A cysteine at the end of a helix, flanked by a leucine and a glycine, is the landmark of this binding site. It belongs to the target, an HTH arsR-type domain-containing protein from Pseudomonadota, and the binder is a nanobody.

Target sequence: MRPSTRKPSPEPAGTSAELMESASEAAAELLKAMANPQRLRVLCLLVEREMSVGEINALVPISQSALSQHLAVLRENNLVATRREAQTVFYSVADGTVHDVIEVLHRNLCGPAQG

Starting nanobody: QVQLVESGGGLVQAGDSLRLSCAASGRTDSILTMAWFRQAPGKEREFVAAIYWEDGDAYYADSVRGRFTISKDNAKNTVNLRMNSLKSEDTAIYYCAAVTAIRAGGSYSSFYKLYWGQGTQVTVSS

Co-folded model of the target and the binder:
Amino acid sequence: MRPSTRKPSPEPAGTSAELMESASEAAAELLKAMANPQRLRVLCLLVEREMSVGEINALVPISQSALSQHLAVLRENNLVATRREAQTVFYSVADGTVHDVIEVLHRNLCGPAQG
Amino acid sequence: QVQLVESGGGLVQAGDSLRLSCAASGRTDSILTMAWFRQAPGKEREFVAAIYWEDGDAYYADSVRGRFTISKDNAKNTVNLRMNSLKSEDTAIYYCAAVTAIRAGGSYSSFYKLYWGQGTQVTVSS
């Protein structure tokens, strides 16, 4: 166990404002990148487990070319992570905030009825 | 919301055939795709075959293409996997899976859900 002594630091107004602005920009970018029905469908499956392109296409009735385009957009916006095993690339939802947002949407909109 | 029950697993010899069945119940009107996955000891669960519920298009992993056939019976809400020319490498727990689309806000949602059965053991001895 590492001992931890947190020193008090001055609270410059610019640093607090910069953190709030940066968090707002990150949240907006995350939501903007997710605001597409086909990307959401793919993300909902990937929150369950990682999948190869072939596995996603087998489960989702869209064309292979459309799926490839959506996966490219997801990679470009850091919504998914990839792992290579031999000649196959597996996709998963990116860790952290992206994962949590998809889980919340999935649980509340796709899960059992709530009383 | 959707329950899946597999049957038909067992012990067979290499070269034999076996037929698995999976019965779906519950909100079966939401099913878009039914599939089979499998998990061998010490390995991750892997895709085997899938069938789109509406049009019956079927998809297969390369390792089983030409040997396995997936089919459906919409009236019984079942999916079947006929496994021919079985090999020891096919030994695994086979899981039925279903992809559903759940209605939200008065229309079908873009949110898919994946449901799993409990699995059925297939063992292929040489």

All structures and effects here are computed, and none has been confirmed by experiment. Numbering runs sequentially along each chain, not by an antibody scheme. Each candidate is made by editing the template, the best nanobody so far.

The binder is first altered by p.Phe111Tyr, p.Tyr112Phe and p.Lys113Asn. Its predicted grip is thereby greatly loosened. In the template's CDR3, Phe111 sits among target Leu40, Cys44, Leu105, Leu109 and the landmark Cys110. Binder Tyr112 lies against target Arg41, Leu45 and Val60, and Lys113 forms a salt bridge with target Glu48. The candidate cannot be placed reliably. A hydroxyl in the greasy pocket or the lost charge could be responsible.

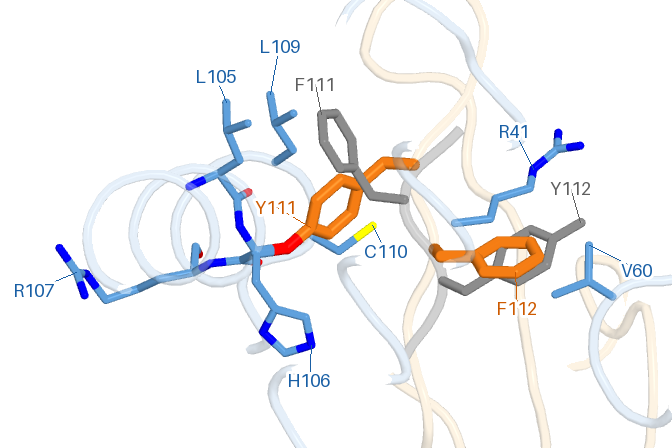
Edits p.Tyr112Phe and p.Phe111Tyr near target Arg41, His106 and Cys110, with old side chains gray, new ones orange and target residues blue. Each close-up shows one of several predicted models, with close polar atoms joined by dashes; the text follows the consensus of the predictions, so the two can differ.

One would expect the candidate with p.Ala50Val, p.Val99Met and p.Tyr115Ser to bind far more weakly than the template. Binder Ala50 rests on target Ala58, and Val99 on target Leu45 and Leu59, while Tyr115 has no consistent partner. No dependable pose emerges, perhaps because the enlarged side chains crowd snug contacts.

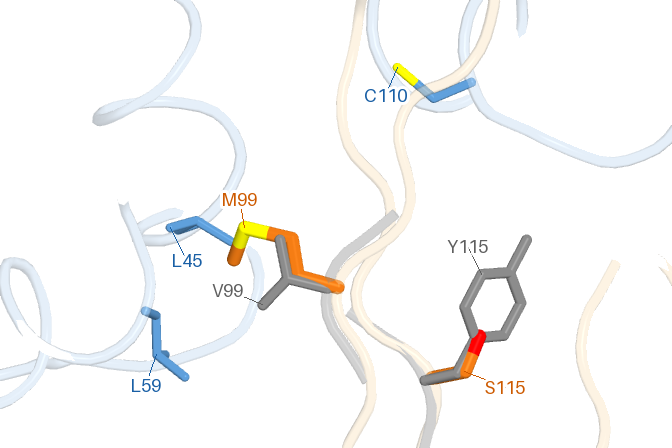
Edits p.Val99Met and p.Tyr115Ser, overlaid on the template's pose, with target Leu45 and Leu59.

Under p.Thr33Tyr, p.Ala35Val and p.Ser110Asn, predicted affinity goes sharply down. Thr33 in CDR1 touches target Leu59 and hydrogen-bonds to its backbone. Binder Ala35 grazes the same leucine, and Ser110 meets target Pro37. Tyrosine is probably too long to reproduce threonine's bond, though the new arrangement is uncertain.

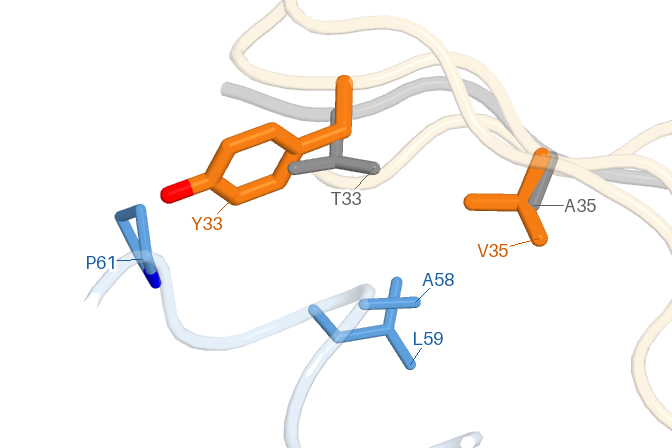
Edits p.Thr33Tyr and p.Ala35Val with target Ala58, Leu59 and Pro61.

The combination of p.Thr33Ile, p.Tyr52Trp and p.Tyr115Phe seems to hurt modelled binding badly. Tyr52 in CDR2 normally hydrogen-bonds to the backbone of target Asn57 and Val60 while leaning on Ala58, Val60 and Pro61. Removing the hydroxyls at binder positions 33 and 52 may explain why no convincing complex forms.

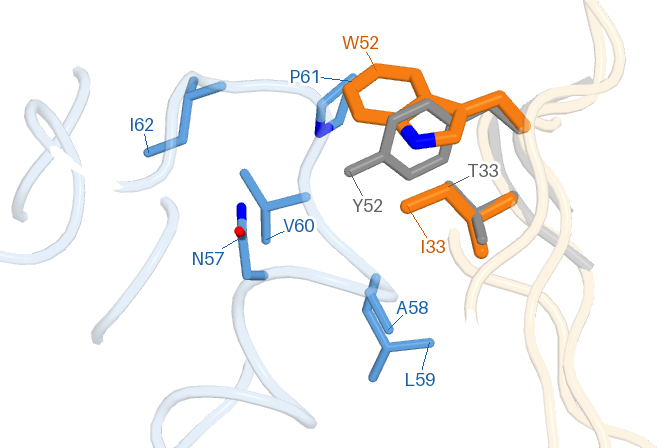
Edits p.Tyr52Trp and p.Thr33Ile, overlaid on the template's pose, with target Asn57 through Ile62.

The binder is next altered by p.Ile102Leu, p.Ser110Gly and p.Phe111Leu. Its computed grip stays about as it was. Binder Leu102 still touches target Cys110, Gly110 trades target Pro37 for a backbone hydrogen bond with Arg41, and Leu111 keeps the pocket contacts except target Leu105. The pocket apparently does not require an aromatic ring. The template is retained.

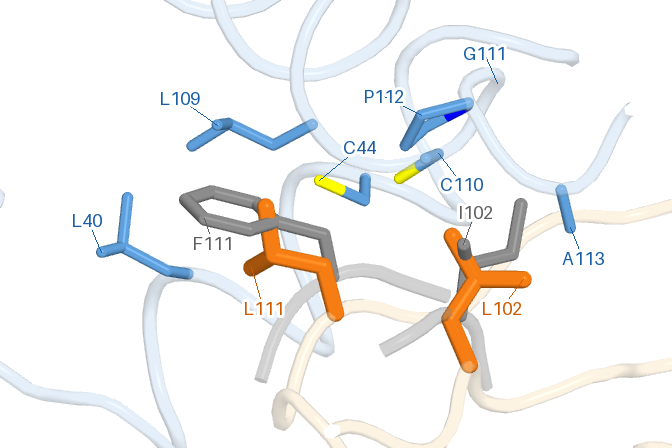
Edits p.Phe111Leu and p.Ile102Leu with target Leu40, Cys44, Leu109 and Cys110.

With p.Thr33Val, p.Tyr52Phe and p.Phe111Gly, one would expect much weaker binding. The first two edits roughly preserve shape but remove the hydroxyls that can bond to target backbone, while glycine leaves nothing to fill the pocket. The pose is unresolved, and any of these losses might matter.

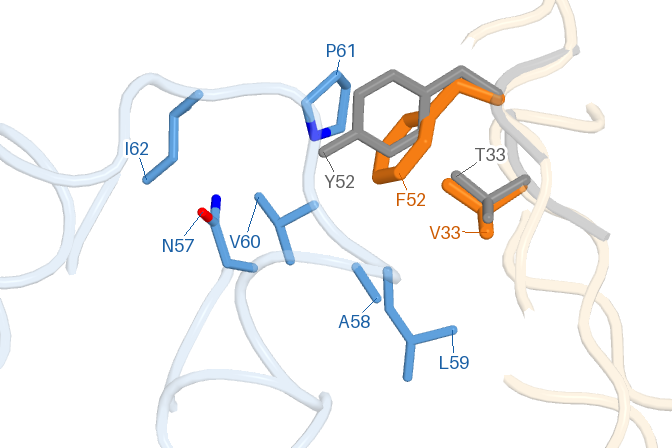
Edits p.Tyr52Phe and p.Thr33Val, overlaid on the template's pose, with target Asn57, Leu59 and Val60.

Under p.Ala50Trp alone, predicted affinity falls steeply. The alanine's methyl group sits directly against target Ala58, and the candidate finds no credible placement. An indole probably cannot fit so close to the helix.

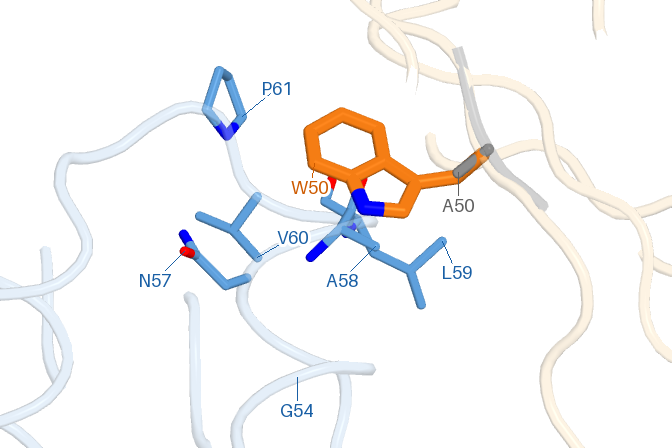
Edit p.Ala50Trp, overlaid on the template's pose, with target Gly54, Asn57 and Ala58.

The edit p.Leu114Tyr seems to hurt predicted binding. Leu114 in CDR3 lies against target Glu48, presumably along the nonpolar stem of that side chain. The tyrosine candidate has no trustworthy pose, so a poor fit for the ring is only an inference.

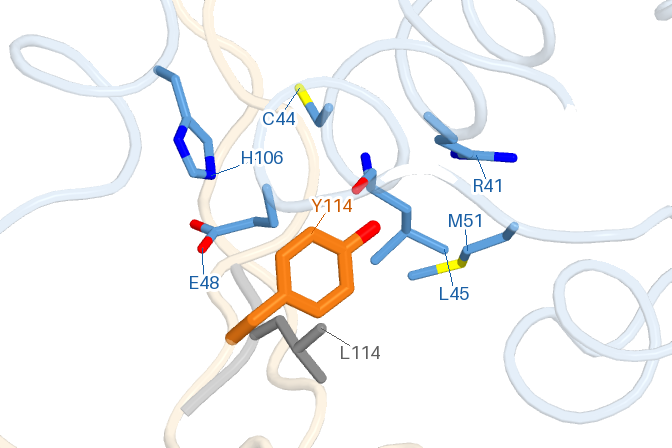
Edit p.Leu114Tyr, overlaid on the template's pose, with target Leu45, Glu48 and Met51.

Altering the binder by p.Tyr52Asp, p.Ile102Thr and p.Tyr112Leu loosens its modelled grip severely. The original side chains cover target Pro61, Cys110 and Leu45, respectively, among other residues. Each replacement offers less nonpolar surface, and aspartate is a poor partner for backbone carbonyls, but no firm structure separates these possibilities.

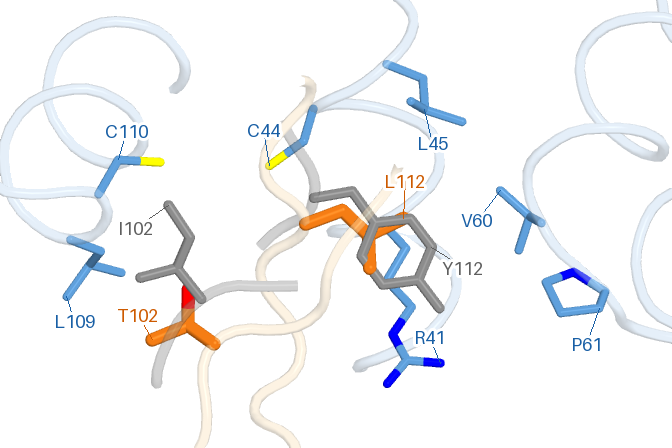
Edits p.Tyr112Leu and p.Ile102Thr with target Arg41, Leu45, Val60 and Cys110.

One would expect the p.Ser110Gly candidate to bind about as tightly as the template. Contact with target Pro37 again gives way to a backbone hydrogen bond with Arg41. The exchange appears even, and the edit is not carried forward.

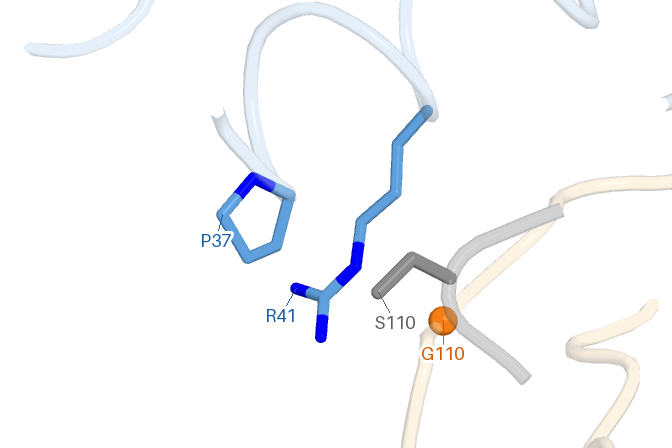
Edit p.Ser110Gly with target Pro37 and Arg41.

Under p.Ile102Phe, computed affinity holds steady. Isoleucine touches target Cys110, whereas phenylalanine finds no lasting partner, suggesting that this contact contributes little. The template keeps its isoleucine.

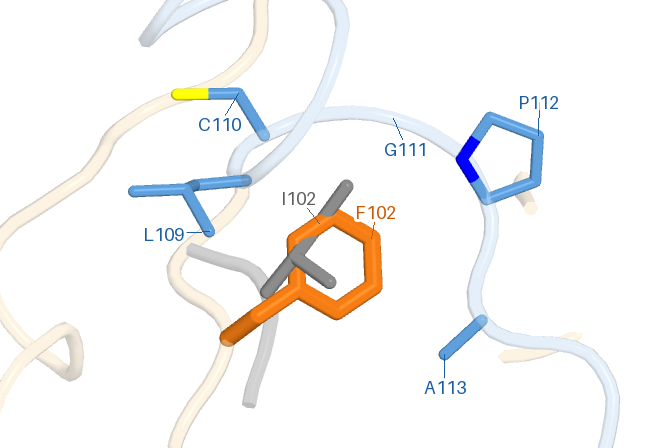
Edit p.Ile102Phe with target Leu109 through Ala113.

The edit p.Leu114Ser appears to weaken modelled binding. Leucine's contact with target Glu48 has no clear successor, since the candidate cannot be positioned with confidence. Both a smaller polar residue and a larger aromatic one fare worse, so leucine's particular shape may matter.

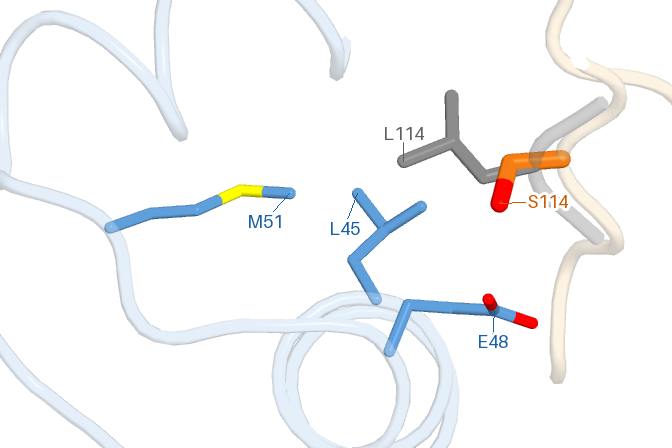
Edit p.Leu114Ser, overlaid on the template's pose, with target Leu45, Glu48 and Met51.

The binder is altered by p.Leu32Val. Its predicted grip is thereby tightened. Leu32 in CDR1 makes no regular contact, but valine settles against target Pro61, and elsewhere binder Ser109 gains a backbone hydrogen bond with target Arg41. The shorter, branched side chain may let the loop sit more comfortably against proline's nonpolar ring. This candidate becomes the template.

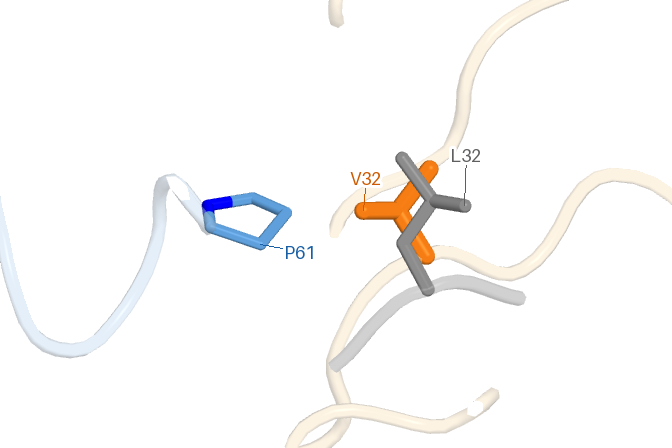
Edit p.Leu32Val with target Pro61.

One would expect p.Tyr52Phe, p.Val99Ile and p.Ser110Ala together to leave binding far weaker than in the new template. Binder Phe52 still lies along target Ala58 through Pro61, but the hydrogen bonds to Asn57 and Val60 are gone. Binder Ile99 and Tyr112 both lose touch with target Leu45, and Ala110 keeps target Pro37 without serine's backbone bond to Arg41. The ring's packing apparently cannot offset these losses, although no single edit can be blamed.

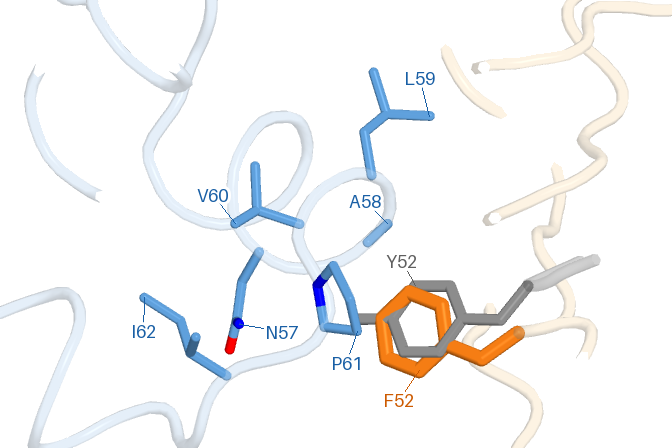
Edit p.Tyr52Phe with target Asn57 through Ile62.

Under p.Ala104Ile, p.Gly105Arg and p.Phe111Leu, predicted affinity goes up. Binder positions 104 and 105, previously without stable contacts, now both press on target Leu109. Binder Arg105 also hydrogen-bonds to the backbone of target Asn108 and Gly111, and pairs its own backbone with that of Leu109. Arginine plausibly suits this spot because the end of a helix exposes carbonyl oxygens.

In the pocket, binder Leu111 keeps target Leu40, Cys44, Leu105 and Cys110, exchanging Leu109 for His106. Binder Tyr52 regains target Ala58, and binder Ser110 adds a hydrogen bond to target Arg41 as Ser109 loses its own. The credit cannot be divided, and all three edits enter the template.

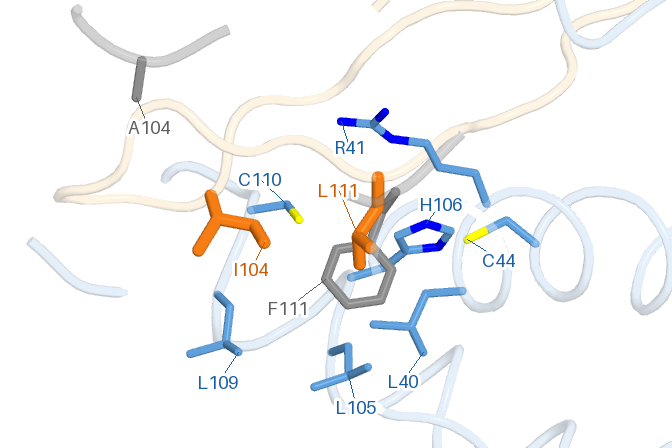
Edits p.Phe111Leu and p.Ala104Ile with target Leu40, Cys44, Leu109 and Cys110.

The edit p.Leu114Val seems to hurt computed binding greatly. Valine touches target Glu48 just as leucine does, so the contacts do not explain the drop. The template stands.

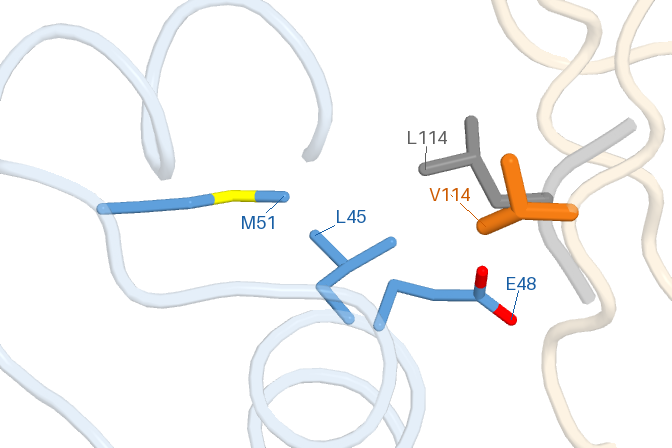
Edit p.Leu114Val with target Leu45, Glu48 and Met51.

The best design overall carries p.Leu32Val, p.Ala104Ile, p.Gly105Arg and p.Phe111Leu, and is predicted to bind far better than the starting nanobody.

Final sequence: QVQLVESGGGLVQAGDSLRLSCAASGRTDSIVTMAWFRQAPGKEREFVAAIYWEDGDAYYADSVRGRFTISKDNAKNTVNLRMNSLKSEDTAIYYCAAVTAIRIRGSYSSLYKLYWGQGTQVTVSS

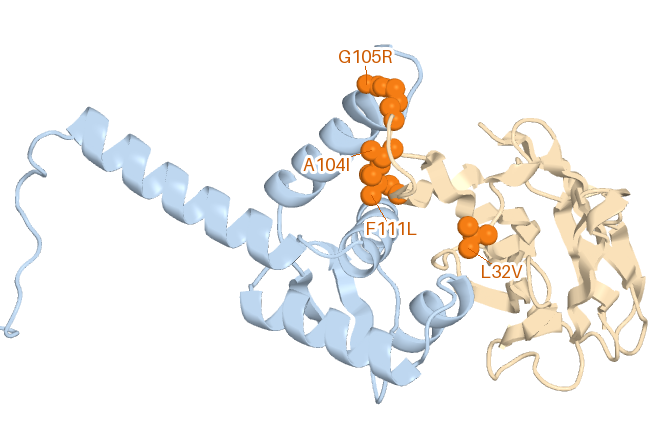
The whole final complex, with the target pale blue, the binder pale orange and side chains that differ from the start as orange spheres.

The predictions favor a binder that combines well-fitted nonpolar side chains with hydrogen bonds to this target's exposed backbone. Along target Asn57 through Pro61, that means a compact valine at binder position 32, a small alanine at 50, and the hydroxyl-bearing Thr33 and Tyr52, though those two are only ever edited alongside others. Around target Leu109 and Cys110, they favor binder Ile104, Arg105 and Leu111 as a set. Between these patches, binder Val99 and Tyr112 cover target Leu45, and leucine at binder position 114 suits target Glu48 better than tyrosine, serine or valine.

Binder positions 102 and 110 tolerate some change. The predictions argue against bulk at position 50 and replacement of Leu114 and, less certainly, against removing the hydroxyls at 33 and 52, enlarging Val99, or putting glycine or tyrosine into the pocket at 111.